The target is a PqqD family protein from the Terrabacteria group: MKIKEGFLLRKMDGMGVVAPVGKASERFNGMATLNETGILLWETMQRETSRQGLIQALLAAYEVSEERAAQDVDAFLHKAREAGLVEE

The starting antibody Fv, with its heavy (HC) and light (LC) chains each numbered sequentially, is: VH: EVQLVESGGGLVQPGGSLRLSCAASGFTLSSYAMSWVRQAPGKGPEWVANIGRNSSDIHYVDSVKGRFTISRDNAKNSLYLQMNSLRAEDTAVYYCARIDVLISAFGYWGQGTLVTVSS VL: DIQMTQSPSSLSASVGDRVTVTCRASEFVNLFLNWYQQKPGKAPKVLIYAASNLQSGVPSRFSGSGSGTDFTLTISSLQPEDFATYYCQQGWTDAFTFGQGTKLEIK

The predicted pose of the binder on its target:
Amino acid sequence: MKIKEGFLLRKMDGMGVVAPVGKASERFNGMATLNETGILLWETMQRETSRQGLIQALLAAYEVSEERAAQDVDAFLHKAREAGLVEE
Amino acid sequence: EVQLVESGGGLVQPGGSLRLSCAASGFTLSSYAMSWVRQAPGKGPEWVANIGRNSSDIHYVDSVKGRFTISRDNAKNSLYLQMNSLRAEDTAVYYCARIDVLISAFGYWGQGTLVTVSS
Amino acid sequence: DIQMTQSPSSLSASVGDRVTVTCRASEFVNLFLNWYQQKPGKAPKVLIYAASNLQSGVPSRFSGSGSGTDFTLTISSLQPEDFATYYCQQGWTDAFTFGQGTKLEIK
Repeated sequence: MKIKEGFLLRKMDGMGVVAPVGKASERFNGMATLNETGILLWETMQRETSRQGLIQALLAAYEVSEERAAQDVDAFLHKAREAGLVEE
Repeated sequence: EVQLVESGGGLVQPGGSLRLSCAASGFTLSSYAMSWVRQAPGKGPEWVANIGRNSSDIHYVDSVKGRFTISRDNAKNSLYLQMNSLRAEDTAVYYCARIDVLISAFGYWGQGTLVTVSS
Repeated sequence: DIQMTQSPSSLSASVGDRVTVTCRASEFVNLFLNWYQQKPGKAPKVLIYAASNLQSGVPSRFSGSGSGTDFTLTISSLQPEDFATYYCQQGWTDAFTFGQGTKLEIK
């Protein structure tokens, strides 16, 4: 799974804003926000990856349990799928 | 009520220095990125510098790099601009502004403090 | 840096008129375009954020539109208190930039 083409991430002060560009702007007319964890997961999903790959990215970057990392990944994927941003 | 109050402006000779202060009230300064924006007489605003919540993510407009230093003291709810090697083109009203980082807008501004750089 | 060009530079209109101000960015800024109103002796005040969103407390006669490089601020029925200078500002890059302003004069 990965993020669909046509979205840019802008980062400022540890916060991210995702906005559609090109063809995506014809179907998506809003912005999404990401915290630091969301930024890392978004960037990891710029290439094909798996749920376990996302969990490992969090474990590598933060001092968190695998259980907490999995919860954060599942919450992120739920939101991204609801917004139609994920290419399975 | 959000308030931003600038101080420290005045008349200074070219090559001189000034330190501007901004006292914040009505919100927790440590929760927001902050900025200095200036406006020369008869001109539009010009962004000068940004500083992130923990004194990270600092950026300057090119014309002030190496001469100006933005800083903050979250315990005192205060923002600062140290201005060195001042030039005539730095003459402006200097505003303290709170940044909404999600939309990159300056949602709250102080009243401004006038800096005049002249012989 | 991204240059912001406002048009017109000044404008005279009557109370009740529909007024349109444009802003063009030299490069793509997506939706990161904000509009400010400034009255003499006062700091600028945000009216519209992210191209089309009305700031809380701003009258509904103000609206914004556009994306990418071309943006419009509209006042649907001009009131005496709308006499001011209007600025656009891009926030897409780390080096924020403002337009040079549009001065709106009544009459």

All structures and binding effects here are computed, not measured.

## Design 1: HC 101 and LC 30

The first design combines HC Val101Pro in CDR-H3 with LC Asn30Phe in CDR-L1. The starting antibody, our first incumbent, has no reliable pose, so neither original residue has assignable contacts. Predicted binding shows a loss relative to the incumbent. The variant cannot be placed reliably either, leaving the loss unexplained, and both replacements are dropped.

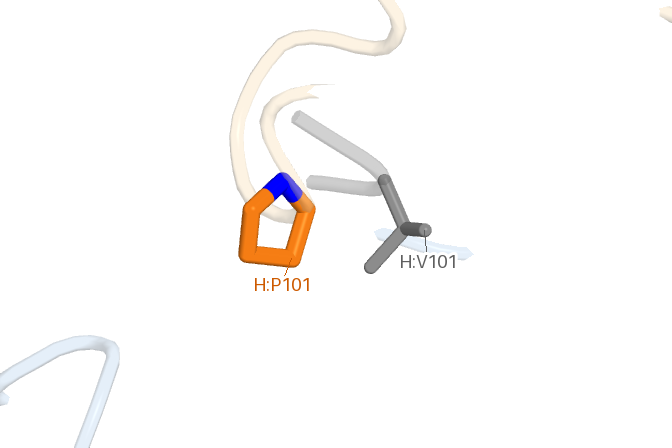
HC Val101Pro, with the old binder overlaid on the new pose, shows the old side chain in gray and the new in orange; target residues, blue in close-ups, are too distant to appear. Only one of the repeated predictions is pictured each time, with dashes for its possible hydrogen bonds; the text counts only contacts that most of the models share.

## Design 2: LC 30 and 31

LC Asn30Tyr and LC Leu31Ile alter neighbouring CDR-L1 residues whose contacts are unknown. With this pair, the binder ends up binding better in the prediction and becomes the incumbent. A credible pose emerges: LC Tyr30 rests against target Leu8 and Val21, and LC Ile31 against target Ala19 and Met31. Covering these nonpolar side chains probably helps, although the credit cannot be divided between the replacements.

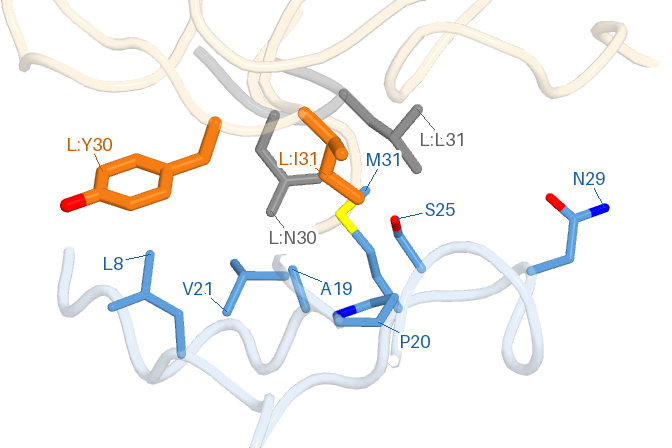
LC Asn30Tyr and Leu31Ile are shown with target residues including Leu8, Ala19, Val21 and Met31.

## Design 3: HC 102

HC Leu102Ala shortens a CDR-H3 side chain that lies against target Met31, Ala32 and Thr33. The replacement is expected to leave the binder holding the target more tightly, and it is kept. The alanine only grazes target Met31 and Thr33, while HC Ala33 gains contact with target Asp13. Removing bulk here may let the antibody settle better elsewhere.

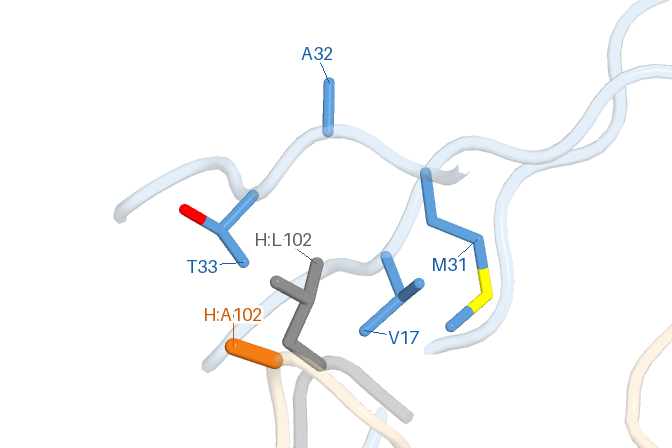
HC Leu102Ala is shown with target Val17, Met31, Ala32 and Thr33.

## Design 4: HC 53 and 57

HC Arg53Tyr and HC Asp57Asn remove charges from CDR-H2. The arginine touches target Met15 and Asp13, holding the latter through a salt bridge and hydrogen bonds involving each residue's backbone. HC Asp57 puts a like charge near that same aspartate.

Relative to the incumbent, the pair makes the modelled interaction far weaker and is discarded. No reliable pose remains. Losing the arginine's interactions plausibly outweighs any relief of repulsion, though neither replacement is tested alone.

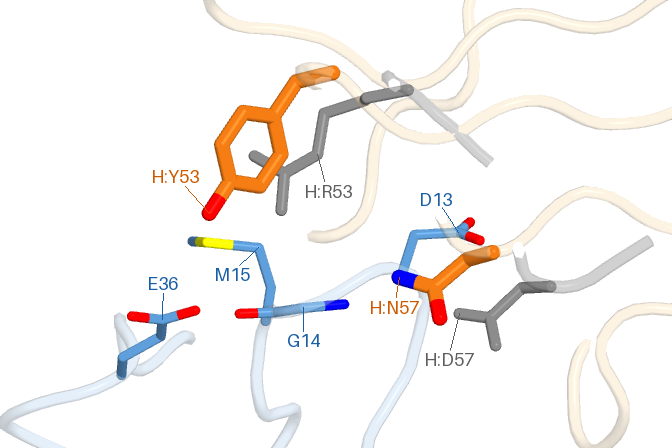
HC Arg53Tyr and Asp57Asn are shown with target Asp13, Gly14, Met15 and Glu36.

## Design 5: HC 103 and LC 32

HC Ile103Leu changes a CDR-H3 residue that brushes target Met31, and LC Phe32Met replaces a CDR-L1 ring lying against target Arg10, Val17, Ala19 and Met31. Together they are predicted to make a looser binder, so the incumbent stays.

HC Leu103 keeps its marginal contact, but LC Met32 retains only target Met31. LC Ile31 also loses its packing, and LC Ser52 its hydrogen bond to target Asn29. This suggests, without proving, that flexible methionine substitutes poorly for the flat phenyl ring.

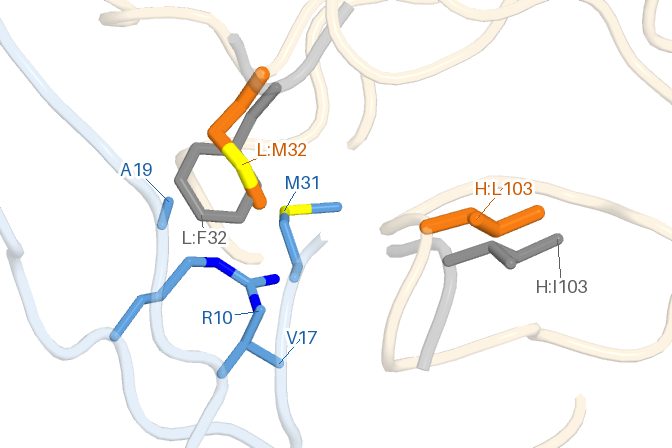
LC Phe32Met and HC Ile103Leu are shown with target Arg10, Val17, Ala19 and Met31.

## Design 6: HC 52 and 103

HC Gly52Tyr, in CDR-H2, now accompanies HC Ile103Leu. The original residues lightly touch target Asp13 and Met31, respectively. When binding is computed, the result is rough parity with the incumbent, which is retained.

HC Tyr52 meets target Met12 and Asp13, and HC Val101 also reaches Asp13, while HC Leu103 has no stable contact. HC Ala33 and Asp57 no longer engage target Asp13, and HC Arg53 loses target Met15. Gains and losses may simply cancel.

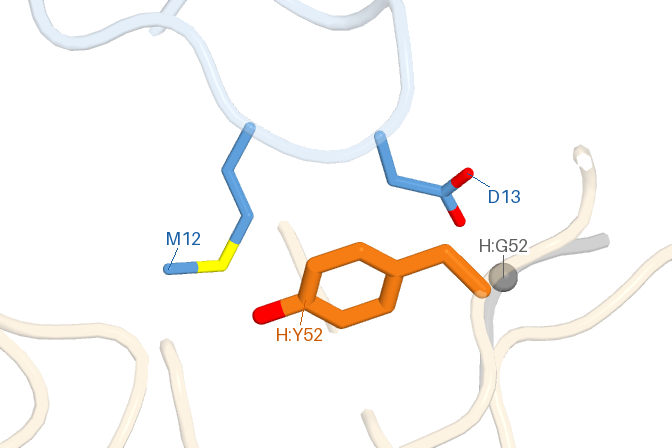
HC Gly52Tyr is shown with target Met12 and Asp13.

## Design 7: HC 56

HC Ser56Val replaces a CDR-H2 serine that just reaches target Asp13. The binder ends up with about the same predicted affinity, and the replacement is not kept. Valine finds no steady partner, and contacts lapse between LC Ile31 and target Met31 and between LC Ser52 and target Asn29. This peripheral position appears to contribute little.

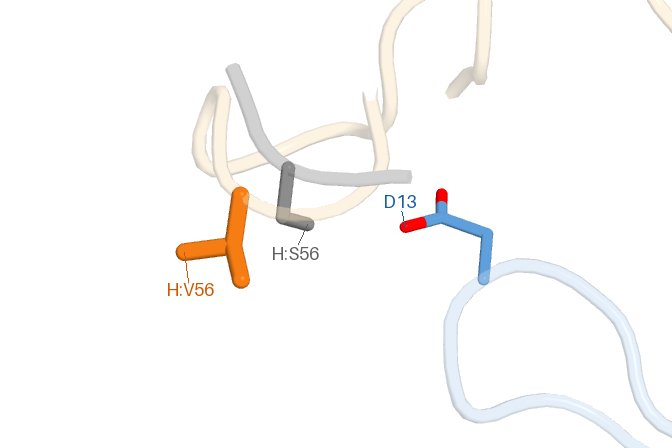
HC Ser56Val is shown with target Asp13.

## Design 8: LC 93 and 96

LC Thr93Asp and LC Phe96Asp add negative charges to CDR-L3. The threonine's backbone hydrogen-bonds to target Arg10, and the phenylalanine sits against target Met12. In the model, the pair leaves the binder attached less tightly, and it is dropped.

LC Asp93 preserves the backbone bond, but LC Asp96 has no lasting contact. LC Asn53 gains hydrogen bonds to target Asn29 and Gly30, while LC Ile31, Phe32 and Ser52 lose contacts. A likely cost is the loss of nonpolar cover for target Met12, although either replacement could contribute.

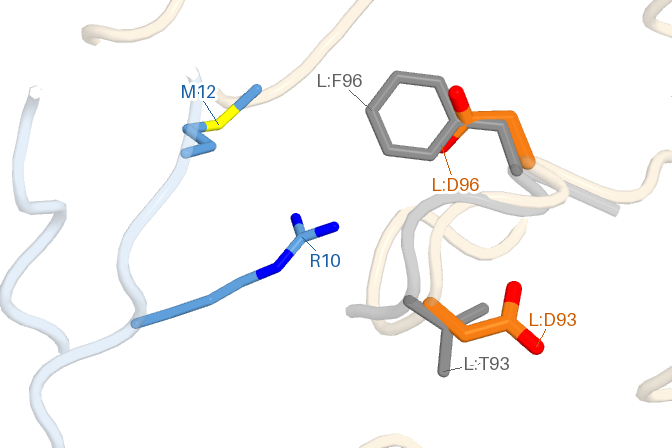
LC Thr93Asp and Phe96Asp are shown with target Arg10 and Met12.

## Design 9: LC 52 and 91

LC Ser52Leu in CDR-L2 comes with LC Gly91Tyr in CDR-L3. The serine hydrogen-bonds to target Asn29, and the glycine's backbone to target Arg10. Compared with the incumbent, these replacements weaken the predicted interaction, and neither is kept. The pose becomes uncertain, so contacts offer no explanation, though a tyrosine might crowd a space that accommodates glycine.

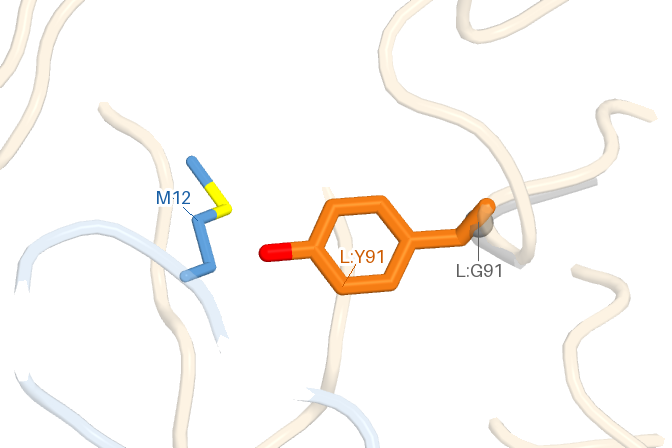
LC Gly91Tyr is shown with target Met12.

## Design 10: LC 53 and 92

LC Asn53Ser shortens a CDR-L2 residue that skims target Asn29 and Gly30. LC Trp92Tyr changes a CDR-L3 residue that leans on target Leu8 and Arg10 and bonds to the latter through its backbone. The pair is predicted to make a tighter binder, which becomes the incumbent.

LC Tyr92 keeps both interactions with target Arg10 but loses Leu8. LC Ser53 only grazes target Gly30, and LC Ser52 loses its hydrogen bond. Smaller side chains may fit more easily, but the contacts do not explain the gain.

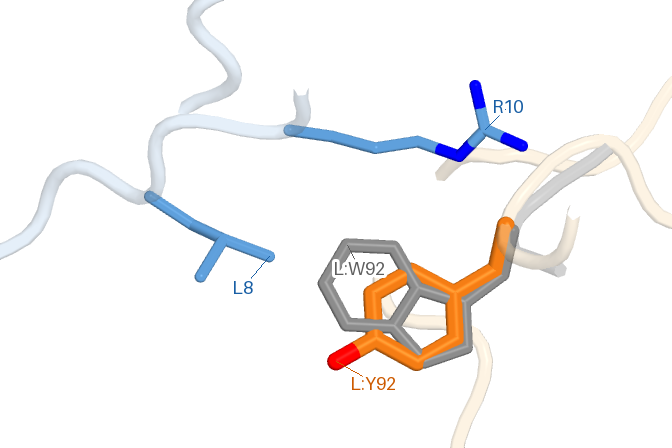
LC Trp92Tyr is shown with target Leu8 and Arg10.

## Design 11: HC 57 and LC 32

HC Asp57His removes the negative charge near target Asp13, while LC Phe32Tyr adds a hydroxyl to the ring contacting target Arg10, Val17, Ala19 and Met31. Computed binding shows a large loss relative to the incumbent, which stays. With no trustworthy pose and two simultaneous replacements, this design alone cannot locate the cause.

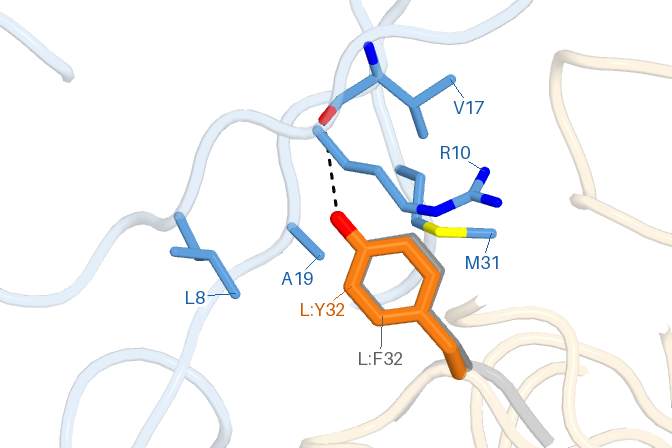
LC Phe32Tyr is shown with target Leu8, Arg10, Val17, Ala19 and Met31.

## Design 12: HC 104

HC Ser104Leu enlarges a CDR-H3 residue that scarcely reaches target Met12, Val17 and Met31. Here the binder ends up binding far better in the prediction and becomes the incumbent.

The leucine nestles against target Arg10, Met12 and Val17. LC Phe32 trades target Val17 for Leu8, and LC Asp94 gains contact with target Met12. Leucine probably fills a largely nonpolar space that the small, polar serine leaves open.

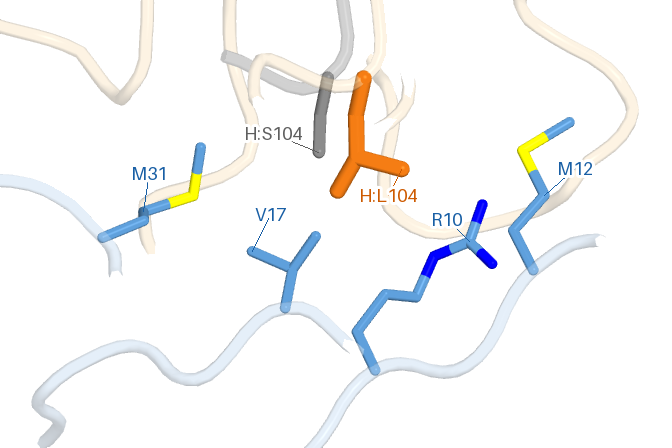
HC Ser104Leu is shown with target Arg10, Met12, Val17 and Met31.

## Design 13: HC 99

HC Ile99Asp introduces a charge where CDR-H3 presses against target Met12. It is expected to leave the binder holding the target far less tightly, and it is discarded. The aspartate still touches that methionine, although LC Asp94 no longer does. Contact alone is evidently insufficient: stripping water from a carboxylate beside a nonpolar side chain probably carries a heavy cost.

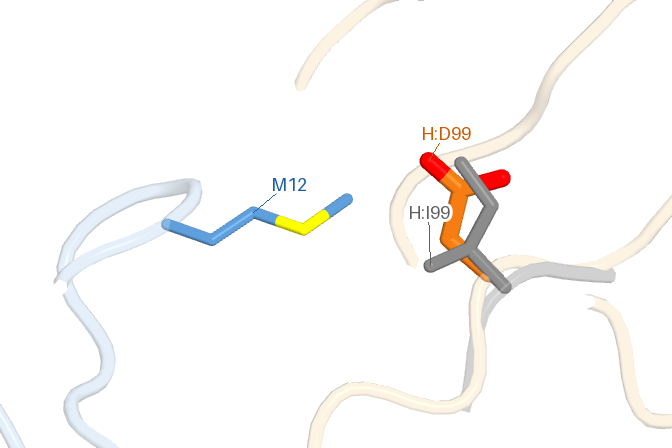
HC Ile99Asp is shown with target Met12.

## Design 14: LC 32

LC Phe32Tyr is now tested alone, on a ring that contacts target Leu8, Arg10, Ala19 and Met31. Relative to the incumbent, it makes the modelled interaction weaker, so phenylalanine stays. Tyrosine touches the same residues, so lost contacts are not the explanation. Its hydroxyl may be poorly accommodated on this mostly nonpolar surface, which could also contribute to the loss in Design 11.

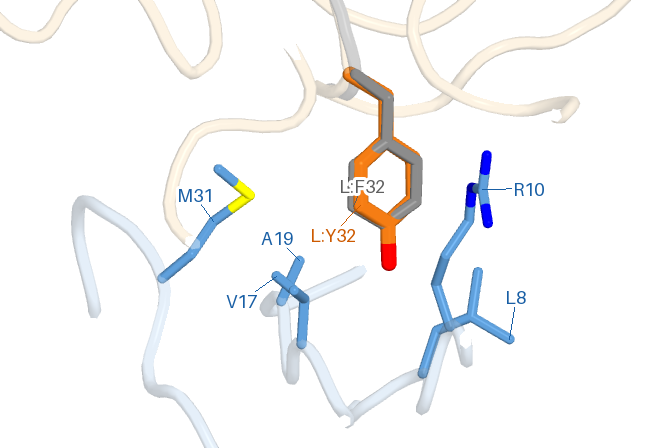
The lone replacement LC Phe32Tyr is shown with target Leu8, Arg10, Val17, Ala19 and Met31.

## Design 15: LC 31 and 94

LC Ile31Arg in CDR-L1 is paired with LC Asp94Glu in CDR-L3. The isoleucine rests on target Ala19, while the aspartate forms a salt bridge with target Arg10 and touches Met12. The pair is predicted to make a far looser binder and is dropped.

LC Arg31 merely brushes target Pro20, Ser25 and Asn29, and LC Glu94 only grazes target Arg10, although HC Asp57 gains a hydrogen bond to the backbone of target Asp13. Both the lost packing and the lost salt bridge may matter. Conserving a charge need not conserve its geometry.

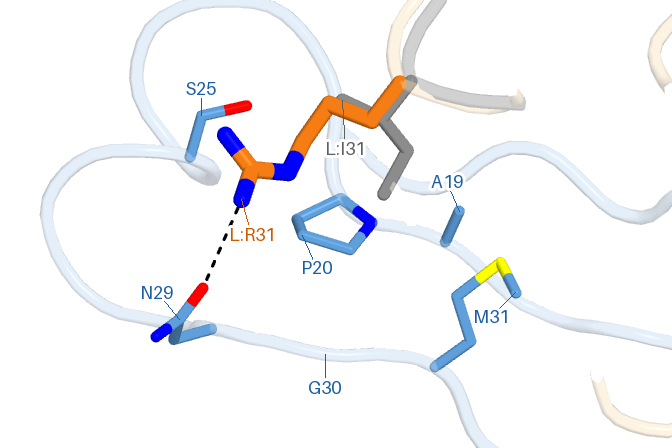
LC Ile31Arg is shown with target residues including Ala19, Pro20, Ser25 and Asn29.

## What the predictions favor

The best design overall is Design 12: VH: EVQLVESGGGLVQPGGSLRLSCAASGFTLSSYAMSWVRQAPGKGPEWVANIGRNSSDIHYVDSVKGRFTISRDNAKNSLYLQMNSLRAEDTAVYYCARIDVAILAFGYWGQGTLVTVSS VL: DIQMTQSPSSLSASVGDRVTVTCRASEFVYIFLNWYQQKPGKAPKVLIYAASSLQSGVPSRFSGSGSGTDFTLTISSLQPEDFATYYCQQGYTDAFTFGQGTKLEIK

It carries HC Leu102Ala and Ser104Leu with LC Asn30Tyr, Leu31Ile, Asn53Ser and Trp92Tyr. Its interface is modelled with confidence, and its predicted binding is far better than the starting antibody's.

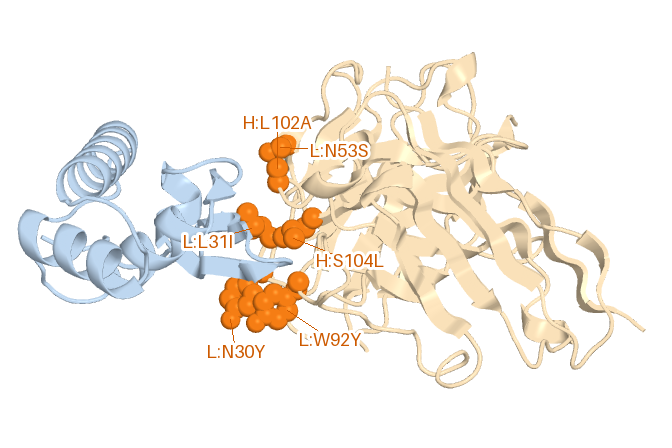
The final complex is shown with the target in pale blue, the binder in pale orange and side chains that differ from the start as orange spheres.

The predictions favor nonpolar cover for the target's strands. Leucine at HC 104 brings the clearest gain, joining HC Ile99, HC Val101 and LC Phe96 around target Met12. LC Tyr30, Ile31 and Phe32 cover target Leu8, Ala19, Val21 and Met31, with phenylalanine preferred over tyrosine at LC 32. Bulk does not always help: HC 102 does better with alanine than leucine.

The favored interface also pairs the target's charges. HC Arg53 meets target Asp13, while target Arg10 is held by LC Asp94 and the backbone of LC 91 to 93.

The predictions argue against aspartate at HC 99. Less conclusively, because the replacements come in pairs, they also discourage charges at LC 31 and 96, a large side chain at LC 91, and disturbing either salt bridge.